# Shaping a minibinder against a bacterial transposase

Our target is a transposase from the Terrabacteria group, and the sequence we work with may be just one domain of it.

Here is the target: MLNDADASGFKKVYLAMGFTDLRRGIDGLATIVRFQFKLDPYDKNTLFLFCGRRCDRIKALLWEGDGFLLMYKRLDNGAFRWPRSADEAMAITDDQYRMLMQGLEIVARHPISELKETPRIM

And here is the starting binder, 65 residues long: DFEEMEELLRLAAPYESRQVWDDKRGYMIFIYLPGGKRIAVTDKKTESEAVRIALKEIKEYLARQ

A model of the two together, with the target as the first chain:
């Protein structure tokens, strides 16, 4: 699943902007999605991606309707070019997912006008 | 707790792994090893218990290599 360079099997893919402590398991990461990102971790077939501080490993959290799946991937070589910004989630396109999994940068440095959704205040 | 998860991730790093939870079977951890072998921890009531057992099993596997 994560080894594919294609996100066509998912309804949505979100990146956790910045670094996440990957010692967190299912409960800890779902808490980040719900309370930090203000998103629903139970949104079926929505993939949430988290990157460790070394940028060579990620965790992916998925609710399949009847349970959580947490996948872990570590690169043998290279590192992900992970966006680093505020404690937010960013929805990404299939093209951005493919680029990210190939080690490419997917966001220009701090673009001023590229929001695809209205920021929400809790 | 975090120390056990950190050590598990370090030792399992060469292998594909999955952590799963569902309402009926609780916490599960699978680590896919060479030769079609796998470590499978299932039916645990807490994530910490699943991690602890998976850690024990991967250590035993590595000690035999």
């Amino acid at each position: 699943m994560l080894n594919d360079a294609d996100a066509s099997g998912f309804k949505k893919v979100y990146l956790a902007m910045g670094f996440t402590d990957l010692r967190r398991g299912i409960d800890g990461l779902a808490t980040i999605v719900r309370f930090q990102f203000k998103l629903d971790p139970y949104d079926k077939n929505t993939l949430f991606l988290f990157c460790g501080r070394r940028c060579d490993r990620i965790k992916a959290l998925l609710w399949e309707g009847d349970g959580f799946l947490l996948m872990y991937k570590r690169l043998d070589n290279g590192a992900f070019r992970w966006p680093r910004s505020a404690d937010e989630a960013m929805a990404i396109t299939d093209d951005q997912y493919r680029m990210l999994m190939q080690g490419l940068e997917i966001v220009a440095r701090h673009p001023i006008s590229e929001l695809k959704e209205t920021p929400r205040i809790m | 707790d975090f120390e056990e998860m950190e050590e598990l991730l370090r030792l399992a790093a060469p292998y594909e792994s999955r952590q799963v939870w569902d309402d009926k079977r609780g916490y599960m951890i699978f680590i896919y090893l060479p030769g079609g072998k796998r470590i499978a921890v299932t039916d645990k009531k807490t994530e910490s218990e699943a991690v602890r057992i998976a850690l024990k099993e991967i250590k035993e596997y590595l000690a035999r290599q």

The site on the target takes in strand residues R57, K59, W63, F68, L69, L70, Y72 and R74. Around them lie a loop from D21 to G25, the helical residues I26 and D27, and another loop carrying E64, D66 and G67.

The binder rests its first helix against target R23, K59, Y72 and R74, while its first strand forms backbone hydrogen bonds with target F68 and L70. Binder Y27, on the second strand, and E47, on the second helix, meet the target between G25 and D27.

Every structure and binding outcome we discuss is a prediction, with no measurement behind it. Each candidate makes one substitution in the running best and is compared with it.

## The strand pairing

We begin with Q19L, in the binder's first strand, which scores below the starting design. Q19 lies against target L70 and shares a backbone hydrogen bond with it. With leucine, the binder cannot be placed reliably on the target, so we have no new contacts to explain the result. We keep glutamine.

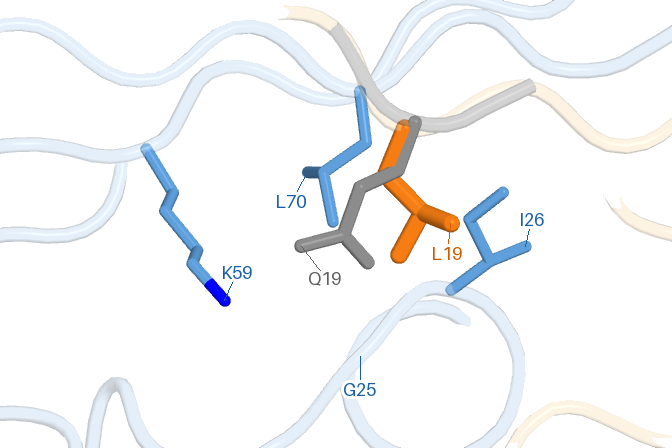
Q19L is laid onto the earlier design's pose, with the old side chain in gray, the new one in orange, and target G25, I26, K59 and L70 in blue. Only one of the repeated predictions is pictured each time, with dashes for its possible hydrogen bonds; the text goes by what most predictions agree on, which may be fewer bonds.

Next door, V20K is predicted to improve binding. Valine only grazes target I26, F68 and L69, whereas lysine settles against L69. Remember that lysine has a long hydrocarbon stem beneath its charge, and that stem plausibly reaches a surface that valine cannot. This candidate becomes the running best.

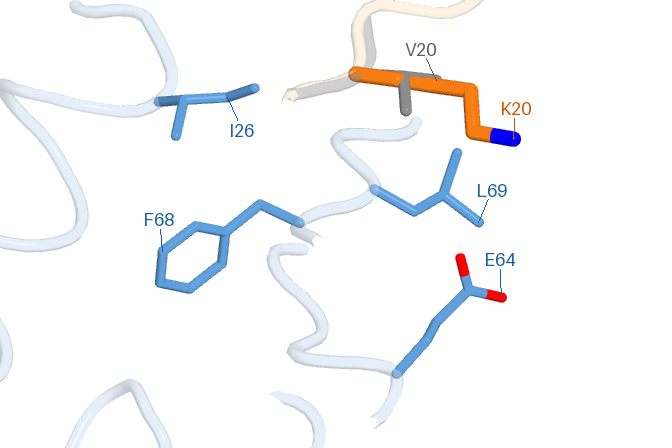
V20K is shown with target I26, E64, F68 and L69.

With W21Y, the modelled interface deteriorates. The backbone hydrogen bond to target F68 survives, but the packing against target W63 is gone. Tyrosine is aromatic too, yet its smaller ring apparently cannot cover the same ground. Tryptophan stays.

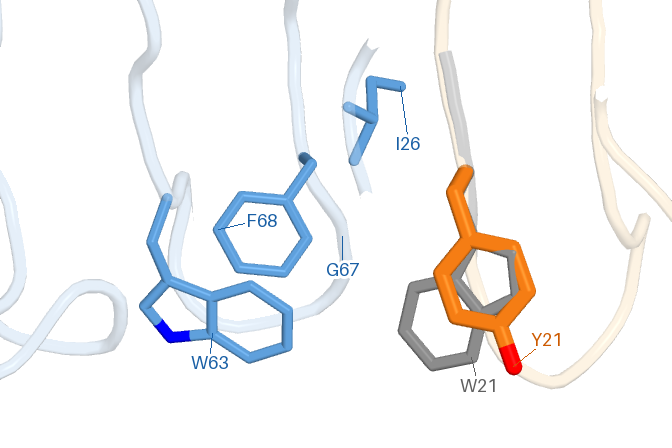
W21Y appears beside target I26, W63, G67 and F68.

## The first helix and the neighbouring strand

Now take R10E, in the binder's first helix: it scores far above the running best. Arginine here has no stable partner on the target, while glutamate forms salt bridges with target R57 and R74. The likely explanation is that a positive side chain near a positive patch has given way to a complementary one. We carry E10 forward alongside K20.

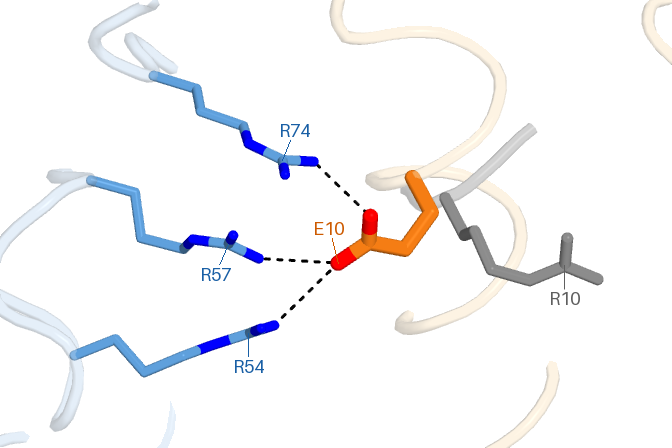
R10E is drawn with target R54, R57 and R74.

Back on the strand, K20D is expected to reduce affinity sharply. Lysine's packing on target L69 gives way to glancing contacts with I26, F68, L69 and L70. Aspartate is short and holds its charge close to the backbone, which probably suits this nonpolar surface poorly. We stay with lysine.

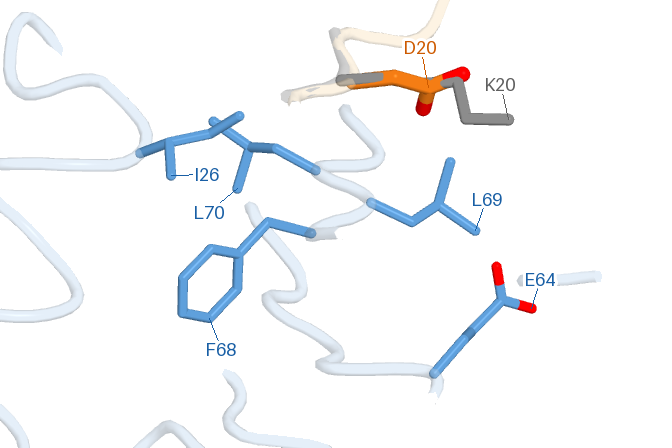
K20D is shown among target I26, E64, F68, L69 and L70.

The W21E candidate is predicted to bind worse. Like tyrosine, glutamate keeps the backbone hydrogen bond to target F68 and loses the contact with W63. When such different replacements share the same loss, we can reasonably infer that tryptophan's broad ring contributes something of its own, so W21 remains.

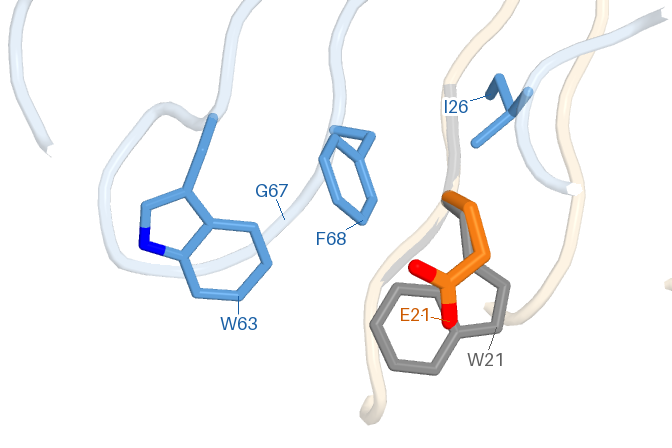
W21E is pictured with target I26, W63, G67 and F68.

K20W scores far below the running best. Where lysine leans on target L69, tryptophan spreads over E64, G67, F68 and L69. Meanwhile its binder neighbour, W21, loses its packing on target W63 and picks up F68. That rearrangement may be part of the cost, and it shows why we look beyond the substituted residue. The candidate is set aside.

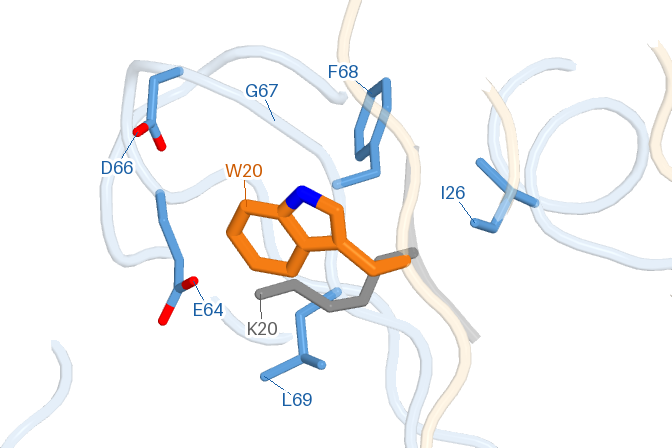
K20W is drawn with target I26, E64, D66, G67, F68 and L69.

On the helix, E10W is predicted to impair binding severely. The salt bridges to target R57 and R74 disappear, and tryptophan merely brushes R74. Aromatic rings can stack against arginine, but this patch appears to favor an opposite charge. We retain glutamate.

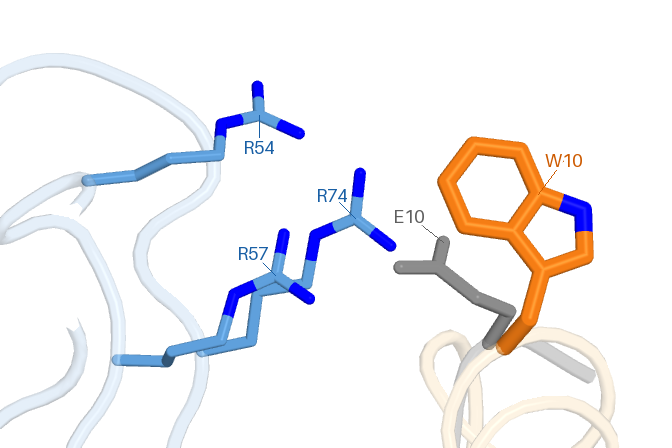
E10W appears with target R54, R57 and R74.

One residue earlier, L9A makes the modelled interface deteriorate markedly. Leucine rests against target K59 and Y72, and alanine keeps only Y72. A methyl group is presumably too short to engage K59, and leucine remains in the running best.

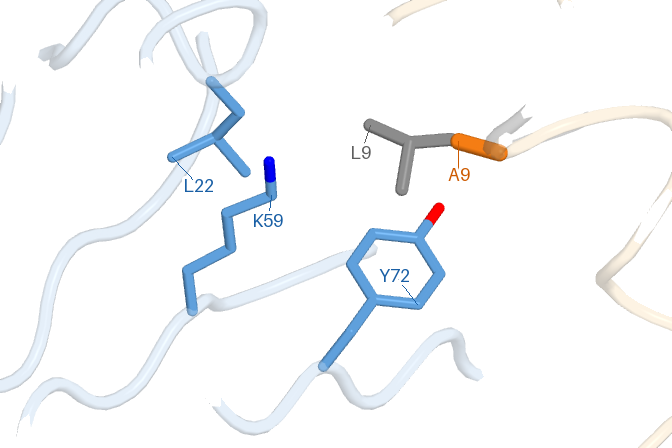
L9A is shown beside target L22, K59 and Y72.

D22L, on the first strand, is predicted to bind much worse. Aspartate only skims target D66 and G67. Leucine packs against D66, and binder D23 gains a backbone hydrogen bond to that same residue. These added contacts do not explain the drop, although covering a charged group with a greasy side chain could carry a cost. We keep D22.

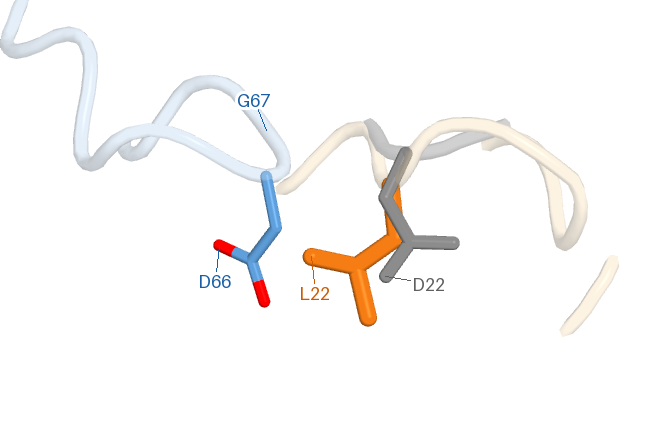
D22L is pictured next to target D66 and G67.

Returning to the helix, L9D is expected to enhance affinity. Aspartate preserves the packing on target Y72 and replaces leucine's packing on K59 with a salt bridge. Pairing with that lysine's charge seems to be worth more than simply lying against it. The running best now carries L9D/R10E/V20K.

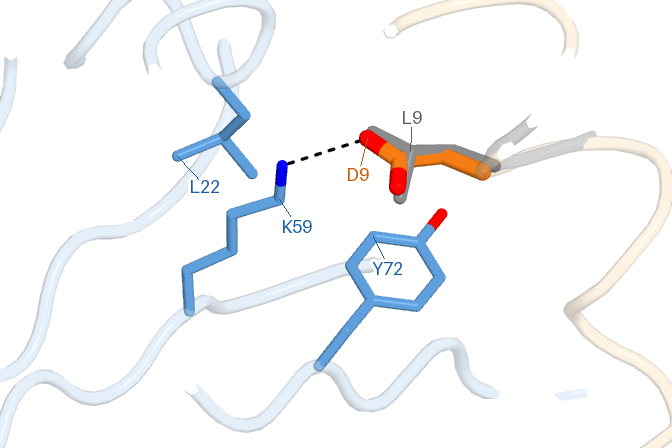
L9D is drawn with target L22, K59 and Y72.

D9S scores below this new running best. Serine still contacts target Y72, but the salt bridge to K59 is lost. It is small and polar without being charged, which suggests that polarity alone is not what makes aspartate useful here. D9 stays.

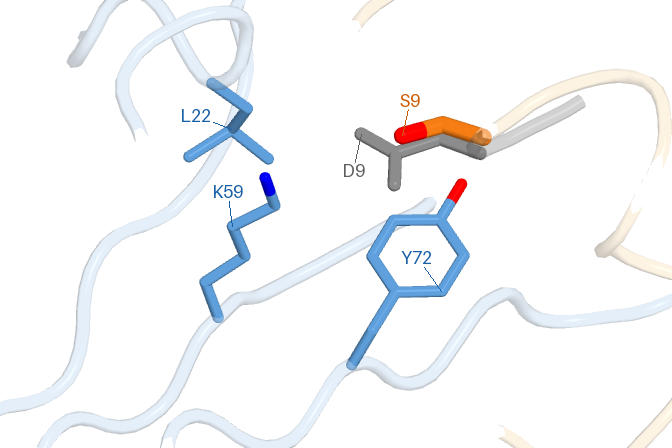
D9S appears alongside target L22, K59 and Y72.

On the first strand, R18I leaves predicted binding about the same. Arginine and isoleucine both lie against target L69, so the contact probably depends on their hydrocarbon portions, with little role for the charge. We continue with R18.

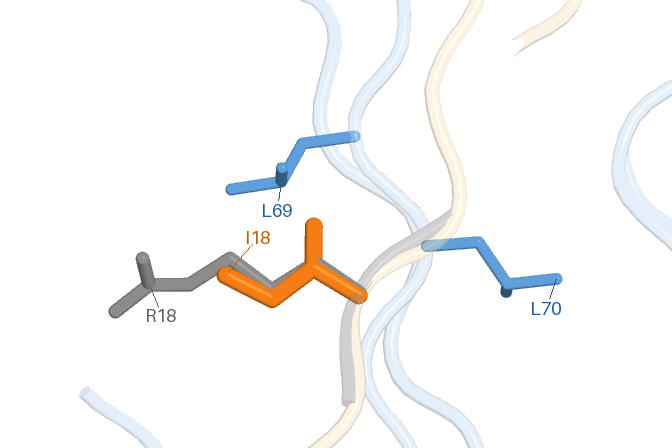
R18I is shown with target L69 and L70.

With D9V on the helix, the modelled interface deteriorates greatly. Valine holds on to target Y72 but offers K59 no salt bridge. Notice the pattern at this position: alanine, serine and valine all keep Y72, miss K59, and score below the residues they replace. Engaging K59 looks like the deciding feature, and we keep aspartate.

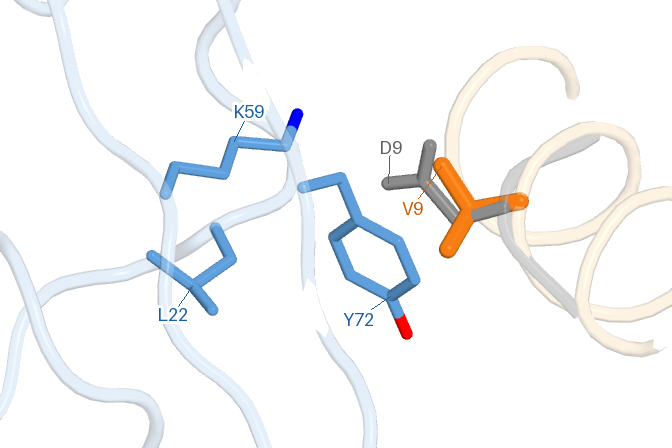
D9V is pictured with target L22, K59 and Y72.

## The target's loops and strand edge

Near the start of the binder's first helix, F2I scores about level with the running best. Phenylalanine and isoleucine each rest against R23 in the target's loop, so an aromatic ring does not seem essential for this contact. F2 is retained.

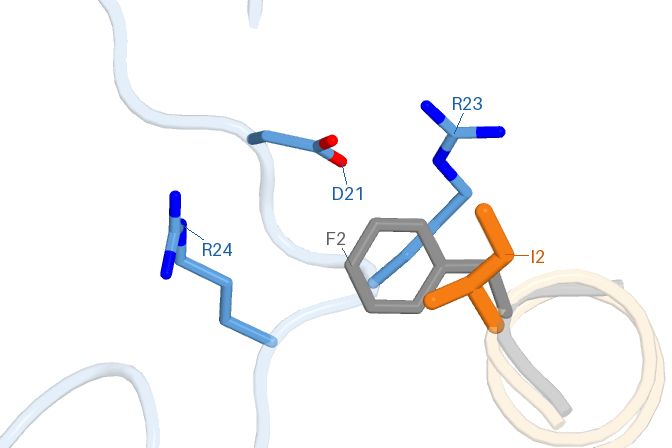
F2I is drawn beside target D21, R23 and R24.

Q19M, on the strand, makes little difference to predicted affinity. Methionine preserves both the backbone hydrogen bond and the packing with target L70, and adds contact with I26 to no clear benefit. Since leucine scores below glutamine in the starting design, this position may prefer a flexible, unbranched side chain, though the backgrounds differ. We keep Q19.

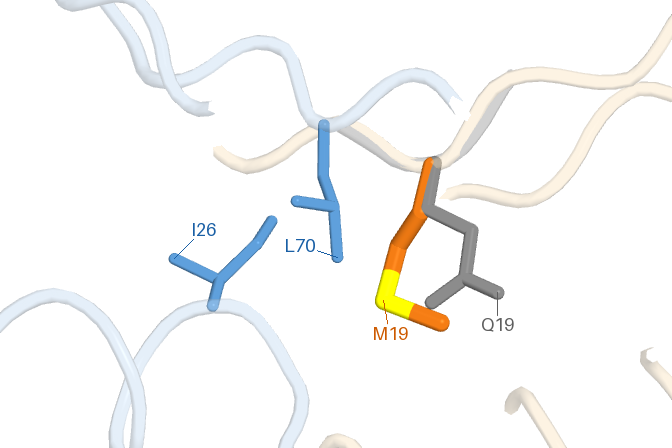
Q19M appears with target I26 and L70.

M5D, in the first helix, is expected to reduce affinity substantially. Methionine lies against target R23, while aspartate hardly reaches it and forms no salt bridge. An opposite charge nearby is evidently no guarantee. The loss of a long packing side chain is the likely cause, and aspartate's low helix propensity may add to it. Methionine stays.

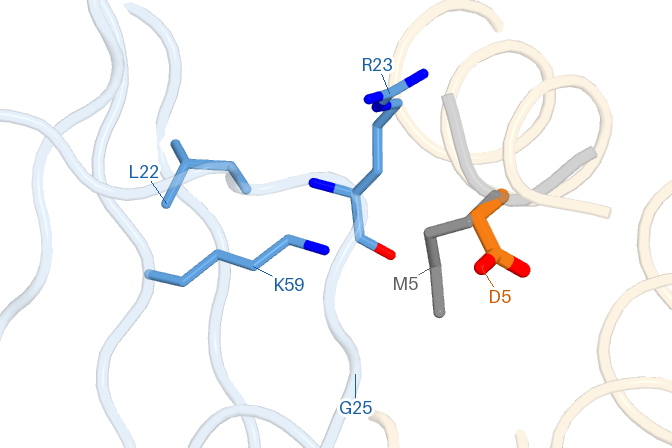
M5D is shown with target L22, R23, G25 and K59.

K20W, this time in the binder carrying D9, is predicted to bind worse. Tryptophan extends beyond lysine's contact with target L69 to touch E64, D66, G67 and F68 as well. Here binder W21 shows no loss of packing on target W63, so that cannot be the whole explanation for tryptophan's results at position 20. Its bulk may sit awkwardly against the loop, but the contacts leave the question open. Lysine remains.

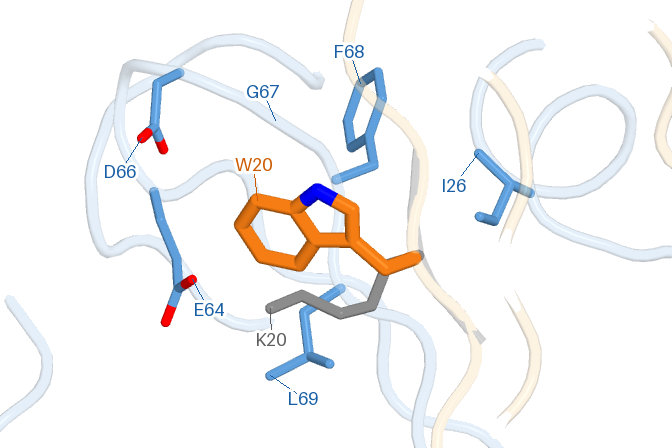
K20W in the D9 background is drawn with target I26, E64, D66, G67, F68 and L69.

## The whole interface

The overall best is L9D/R10E/V20K, which scores far above the starting design and has a confidently predicted interface.

Here is its sequence: DFEEMEELDELAAPYESRQKWDDKRGYMIFIYLPGGKRIAVTDKKTESEAVRIALKEIKEYLARQ

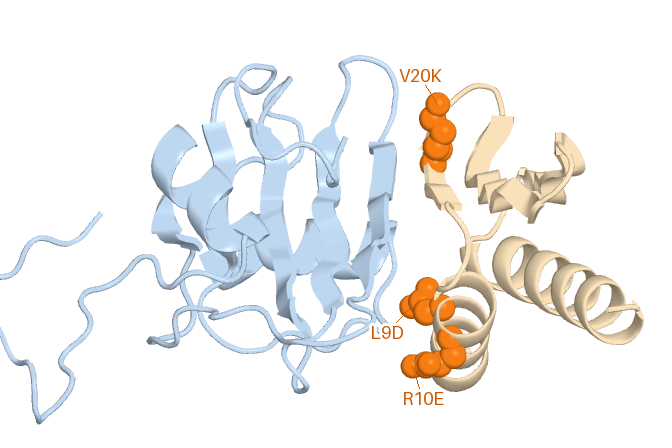
The whole complex shows the target in pale blue and the binder in pale orange, with the side chains of L9D/R10E/V20K as orange spheres.

So what does this target want? Along the binder's first helix, the predictions favor acidic residues where they can form salt bridges: E10 with target R57 and R74, and D9 with target K59 while resting on Y72. Around target R23 they favor packing, with methionine at binder position 5 and either phenylalanine or isoleucine at position 2.

Along the binder's first strand, they favor backbone pairing from positions 19 and 21 to target L70 and F68. The side chains that suit this pairing are glutamine or methionine at 19, a long, slender lysine at 20 against target L69, and tryptophan at 21 against target W63 and F68. Position 18 accepts arginine or isoleucine. Binder Y27 and E47 also remain in the interface, but no candidate tests them.

The predictions disfavor short uncharged residues at binder position 9, arginine or tryptophan at 10, aspartate at 5 or 20, leucine at 19, and tyrosine or glutamate at 21. They also disfavor tryptophan at 20 and leucine at 22, even though both add contacts. What they reward is a side chain whose reach and charge match the surface it faces.